Engineer: What surface does the binder cover? The target is the dimerisation/phosphoacceptor domain-containing protein of a Planctomycetota signal transduction histidine kinase, and the binder is a nanobody.

Target: MSVEDEPTPAADEQRAGDLRQLEHDIKSYLNVVSMGLFALEGVKDEPDKVADLCKTIEEDGVKPLKGIVAEIVALARNAQK

Starting binder: QVQLQESGGGLVQAGGSLRLSCAASGNIDSIEALGWYRQAPGKEREFVAGIKDDSGIRADSVKGRFTISRDNAKNTVYLQMNSLKPEDTAVYYCAARLAGSNDPYWGQGTQVTVSS

Predicted structure:
């Protein structure tokens, strides 16, 4: 039985929904990074505040984006099986 | 020619709440993002919170206590400040990122004083 090798209508719907959620999350985290970069301009002459804000951008924006990329790659690999 | 008007500052007891408003007017289509900074006497200015579209970022020192939001119909951004501490005492400035510029456009500031 090779049902698992051919997507079903329900599996197609689930994959489409997962991708829409991932797209929304990507846009949200990109906005966090963009806002963080703007925030740096406001404290650019304050080295300790720059360092603190860079850490916030990494934790709240960049790291979540890396996680989403990994999830997208995993989805793509599973679809090829 | 953008104008930013902060309001909502004042004196409040520790543990209390305040809501700051930043009303934008003029060429509001040029505003790409809005944020809040604060500066206490004798200290460096620091970032508090910012919002772009519907996505916000907050400094670690205010996570769990402050929330940033906006009302597009009024072109206003709010900073809800809960569980206030004396360390939150500062002048709070609204700042805008304008299209084509990297430097913030600053409001005049509003004083927040938290007494113990």
């Amino acid at each position: 039985m090779s049902v698992e090798d051919e997507p079903t209508p329900a599996a197609d719907e689930q994959r489409a929904g997962d991708l829409r959620q991932l797209e929304h999350d990507i846009k949200s985290y990109l906005n966090v990074v963009s806002m963080g970069l703007f925030a740096l301009e406001g404290v650019k002459d304050e080295p300790d505040k720059v360092a603190d804000l860079c850490k916030t951008i990494e934790e709240d924006g960049v790291k979540p984006l890396k996680g989403i990329v990994a999830e997208i790659v995993a989805l793509a690999r599973n679809a090829q099986k | 020619q953008v104008q930013l008007q902060e309001s909502g500052g004042g004196l409040v007891q520790a543990g209390g709440s305040l809501r700051l408003s930043c009303a934008a007017s003029g060429n509001i289509d040029s505003i790409e993002a809005l944020g809040w900074y604060r500066q206490a006497p004798g200290k460096e200015r620091e970032f508090v919170a910012g919002i772009k579209d519907d996505s916000g970022i907050r400094a670690d020192s205010v996570k769990g206590r402050f929330t940033i939001s906006r009302d597009n119909a009024k072109n206003t951004v709010y900073l809800q400040m809960n569980s206030l501490k004396p360390e939150d005492t500062a002048v709070y400035y609204c700042a805008a990122r304008l299209a084509g510029s990297n430097d913030p456009y600053w409001g005049q500031g509003t004083q927040v004083t938290v007494s113990s």

Analyst: A mostly helical face, with the target's nonpolar M35, F38, A39 and L53 flanked by polar N31 and S34 and charged E41, K44 and D60. Numbering is sequential, without an antibody scheme. All structures and outcomes here are computed predictions, untested by experiment.

Engineer: Would S55A/G56T, in CDR2, be preferred over the starting design?

Analyst: Yes, it is predicted to bind better and becomes the parent, the running best. Binder S55 only grazes target S28, N31 and V32, whereas alanine rests against N31. Binder position 56 stays marginal, and N102 eases off target E41. A snugger fit may help, but neither mutation is isolated.

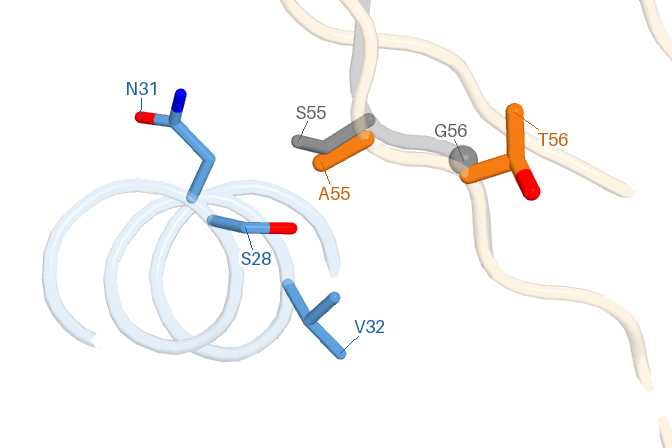
S55A/G56T beside target S28, N31 and V32, with old side chains gray, new ones orange and target residues blue. Throughout, dashed lines are the polar contacts of just the one model drawn; only those that persist from model to model count as bonds in the text.

Engineer: Does I51T/K52N, also in CDR2, enhance binding?

Analyst: No, predicted binding falls, so the parent stays. Binder K52 lies along target N31, S34 and M35, while I51 skims M35. Asparagine may be too short to replace lysine, but the variant has no reliable pose to confirm that.

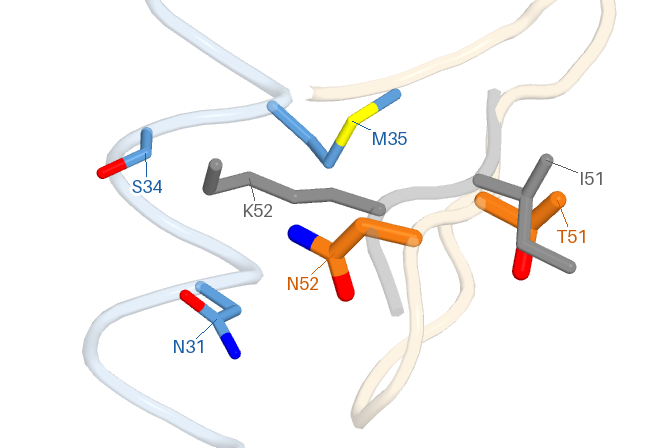
I51T/K52N with target N31, S34 and M35.

Engineer: What is the expected outcome of G50R/T56I in that loop?

Analyst: Probably greatly diminished binding, so it is dropped. In the parent, binder G50 and T56 just brush target M35 and V32 respectively. The variant's placement is uncertain, and this trial cannot separate the mutations.

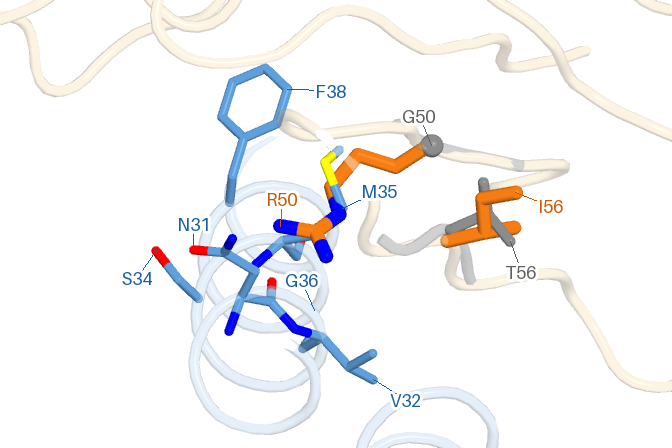
G50R/T56I laid onto the parent's pose, near target V32 and M35.

Engineer: For deciding what to keep, should G50R alone bind worse than the parent?

Analyst: Yes, far worse by prediction, so it goes too. Again no dependable pose emerges. Arginine alone suffices for the loss, plausibly because a long, charged side chain cannot fit where glycine sits beside target M35.

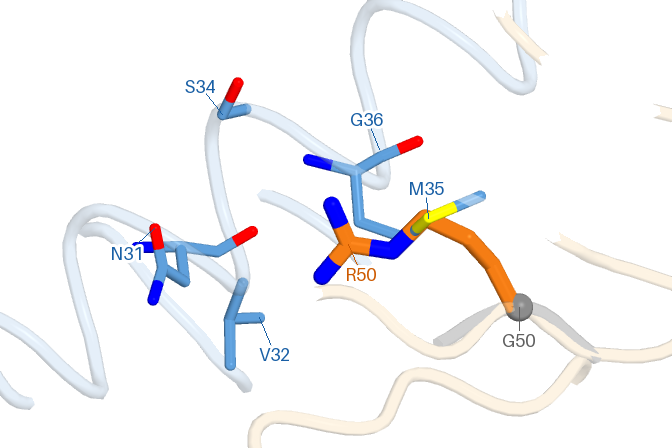
G50R laid onto the parent's pose, near target M35.

Engineer: Is the binder's CDR2 mutation I57L worse for binding?

Analyst: No, it is predicted to be better and is carried forward. Isoleucine contacts target V32, M35 and T56; leucine keeps the latter two and exchanges V32 for D60. Both are equally large and hydrophobic, so leucine's branching, farther from the backbone, probably suits this surface.

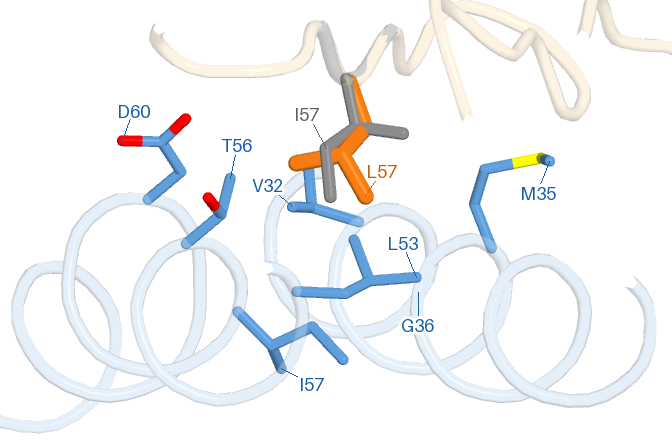
I57L among target V32, M35, T56 and D60.

Engineer: Does binding survive A33Q/I51V, spanning CDR1 and CDR2, intact?

Analyst: Yes, predicted binding is about the same, and the parent is retained. Binder A33 leans on target F38, and glutamine reaches M35 as well. Valine at 51 stays peripheral, while binder A55 shifts from target V32 toward S28. The extra reach brings no evident gain.

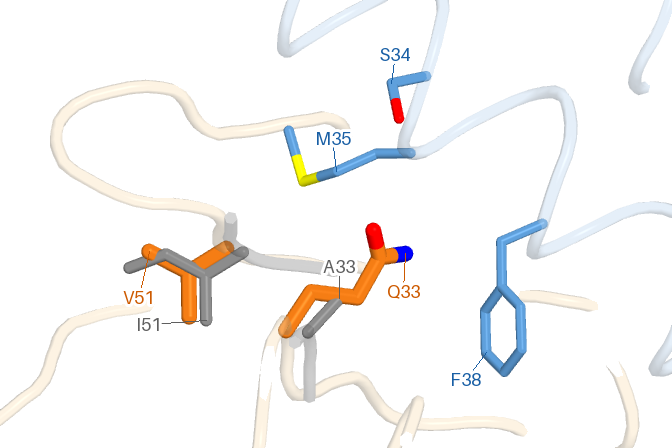
A33Q/I51V near target S34, M35 and F38.

Engineer: Would I51F/R58G, in CDR2, be preferred over the parent?

Analyst: No, the parent is predicted to bind far better. Phenylalanine still only skims target M35, and glycine gives up arginine's faint contact with target D60. Binder K52 also leaves target N31, and binder D53 loses its hydrogen bond there. Added bulk or flexibility may disturb the loop.

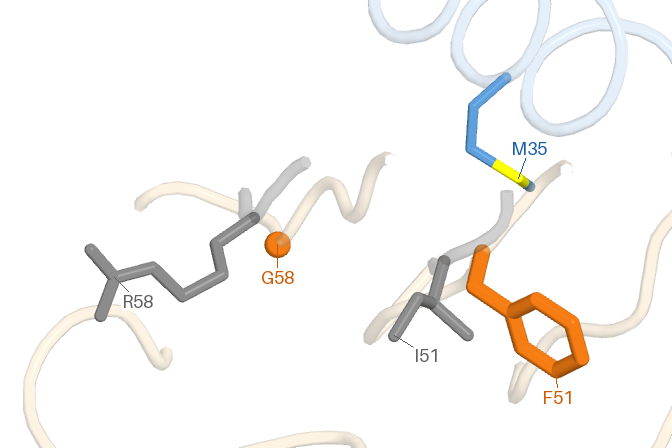
I51F/R58G beside target M35.

Engineer: Does K52S enhance binding?

Analyst: No, it sharply reduces predicted binding and is discarded. Serine keeps target M35 but loses N31 and S34, and binder A55 leaves target V32. Lysine's length probably lets it lie across this stretch of helix.

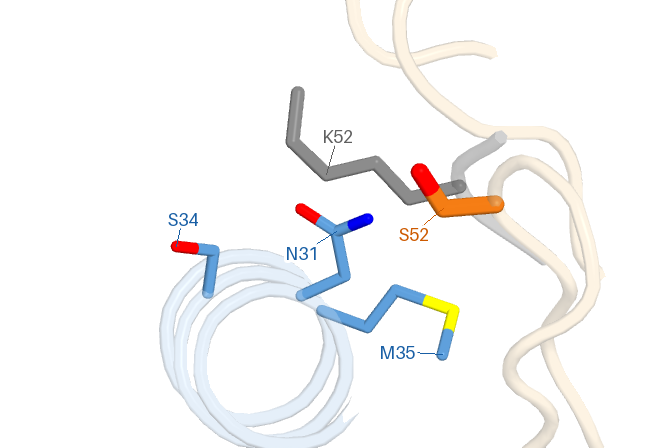
K52S with target N31, S34 and M35.

Engineer: What should we expect from K52N/N102T, which involves CDR3 too?

Analyst: Probably diminished binding, so the parent stands. Asparagine, like serine, retains only target M35, and threonine at 102 stays marginal. Binder D53 loses its hydrogen bond to target N31, and A55 and L57 lose some packing. New links, from binder R97 to target E41 and binder R45 to target E46, apparently do not compensate. This fits a need for length at 52, though the mutations come together.

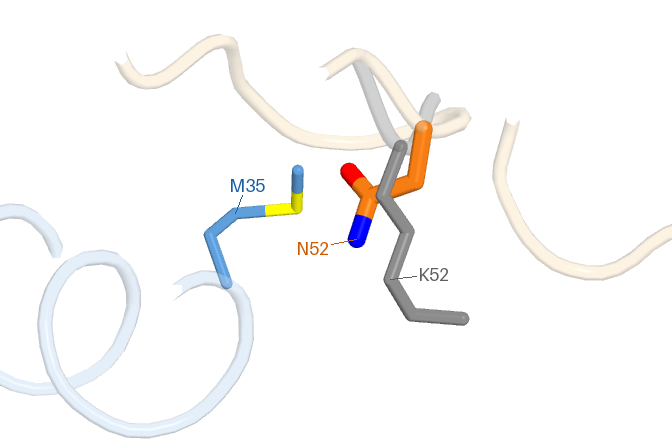
K52N near target M35, with the old binder laid onto the new pose.

Engineer: Should A33S, in CDR1, bind worse than the parent?

Analyst: Yes, worse in the prediction, so it is not kept. Serine loses alanine's contact with target F38. Binder K52 leaves target S34, which hydrogen-bonds to binder R97 instead, and A55 slides toward target S28. Since polar glutamine was tolerated alongside I51V, lost packing seems a likelier cause than polarity alone.

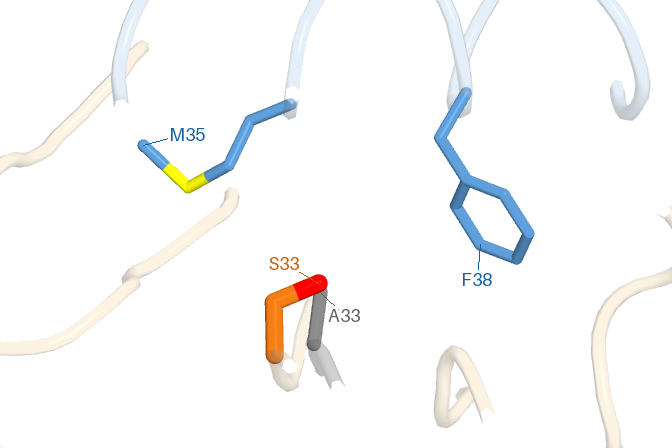
A33S beside target M35 and F38.

Engineer: Is N102Q worse at binding the target?

Analyst: No, it is predicted to be equivalent, and the parent remains. Either amide at this CDR3 position hardly reaches target E41, so the extra length seems to matter little.

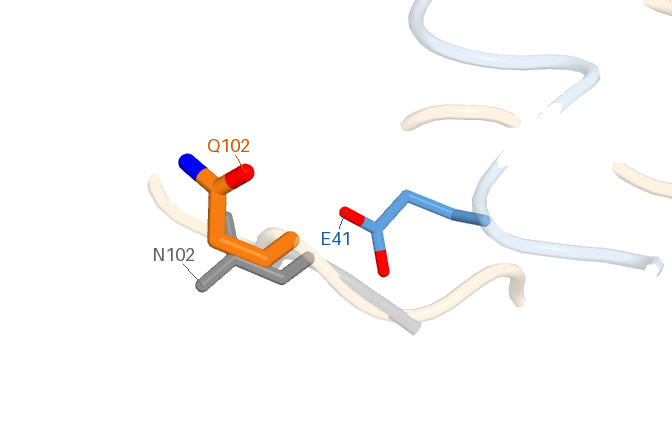
N102Q near target E41.

Engineer: Does binding survive R97G, in CDR3?

Analyst: Yes, and it is predicted to improve, making this the parent. Arginine presses on target F38, while glycine scarcely meets it. Binder E32 now settles against that ring, although P104 leaves it and K52 leaves target N31. Removing the side chain may give CDR1 room to approach F38.

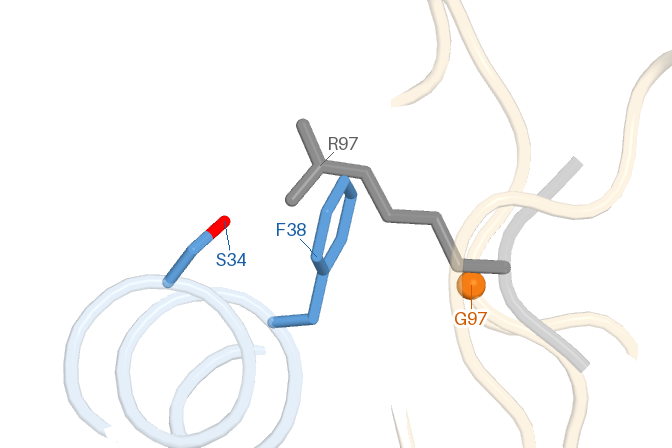
R97G with target S34 and F38.

Engineer: Would L34W, in CDR1, be preferred over the parent?

Analyst: No, neither is predicted to bind better, so leucine stays. It grazes target M35, and tryptophan merely grazes F38, where binder P104 replaces E32. The larger side chain apparently adds little to the interface.

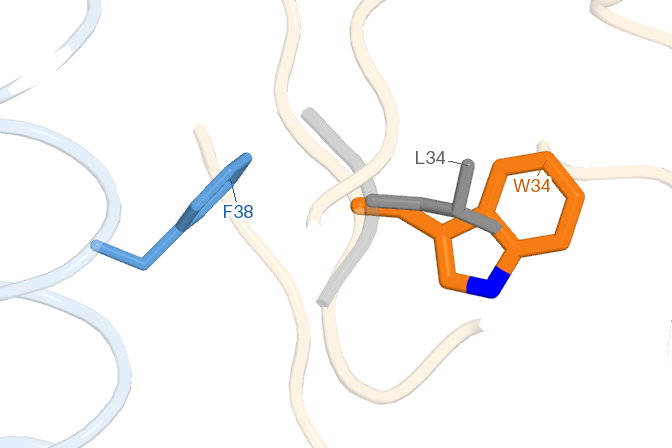
L34W near target F38.

Engineer: Does G97V/L98V, in CDR3, enhance binding?

Analyst: No, predicted binding drops steeply, and it is rejected. V97 contacts target F38, but binder A33 comes off that ring and V98 has no lasting contact. Refilling position 97 may crowd CDR1 away, though L98V could contribute.

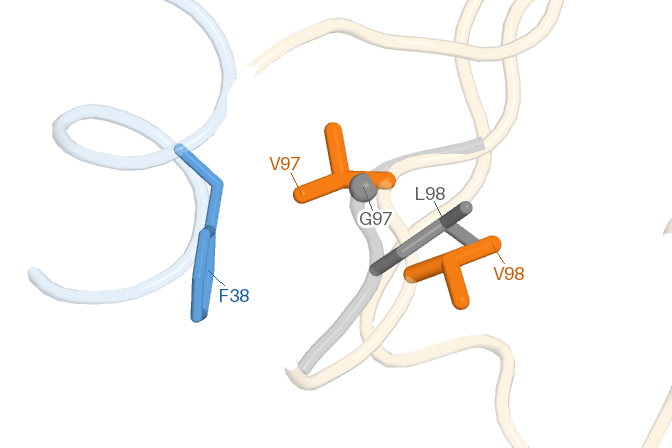
G97V/L98V beside target F38.

Engineer: What is the expected outcome of G97D?

Analyst: Probably diminished binding, so glycine stays. Aspartate meets target F38 while binder E32 and A33 both lose it. Binder P104 returns to F38, and K52 trades target S34 for N31. Arginine, valine and aspartate all touch the ring in designs that trail their glycine counterpart, suggesting that space matters more than charge here.

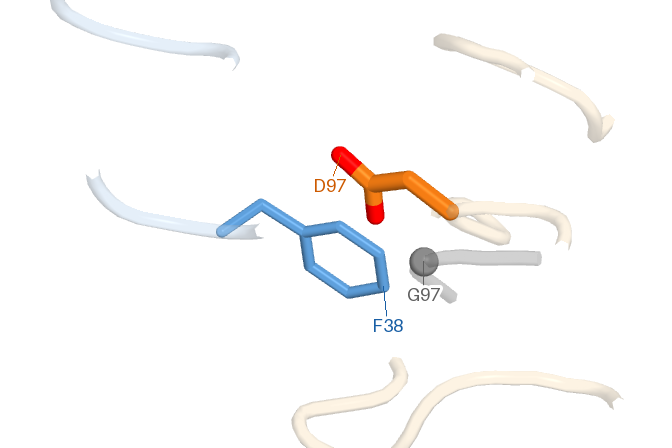
G97D beside target F38.

Engineer: Should G35L, in CDR1, bind worse than the parent?

Analyst: No, it is predicted to bind better and is adopted. Glycine makes no steady contact, whereas leucine nestles against target M35, F38 and A39. Binder K52 regains target N31, while A55 leaves V32. Leucine probably fills a gap over this hydrophobic patch, shielding it from water.

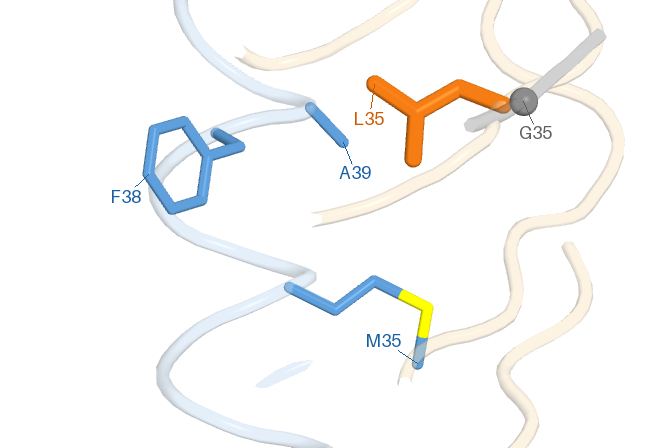
G35L against target M35, F38 and A39.

Engineer: Which design is best overall?

Analyst: The one carrying G35L/S55A/G56T/I57L/R97G. It is predicted to bind far better than the start, with a confidently modelled interface.

Final binder: QVQLQESGGGLVQAGGSLRLSCAASGNIDSIEALLWYRQAPGKEREFVAGIKDDATLRADSVKGRFTISRDNAKNTVYLQMNSLKPEDTAVYYCAAGLAGSNDPYWGQGTQVTVSS

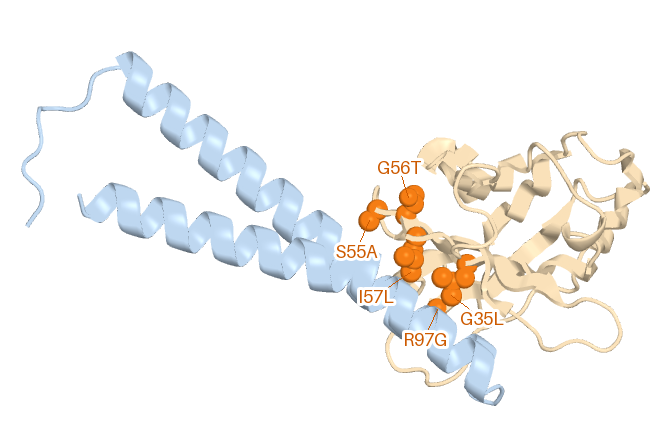
The final complex, with the target pale blue, the binder pale orange and side chains that differ from the start as orange spheres.

Engineer: What does this target want from a binder?

Analyst: The predictions favor hydrophobic cover for target M35, F38 and A39, supplied by leucine at binder 35 with A33 alongside, and leucine at 57 against target M35, T56 and D60. Near target N31, they favor a long lysine at 52, with D53 hydrogen-bonding and the A55/T56 pair close by.

The framework contributes too, though no trial varies it: binder Y37 and F47 cover target A39, Y37 and R45 hydrogen-bond to the target backbone, and K63 pairs with target D60. In CDR3, D103 pairs with target K44.

Glycine is favored at binder 97, apparently leaving room around target F38. The predictions argue against arginine at 50, short replacements at 52, serine at 33 and the I51F/R58G pair, and show no gain from enlarging the marginal side chains at 34 and 102.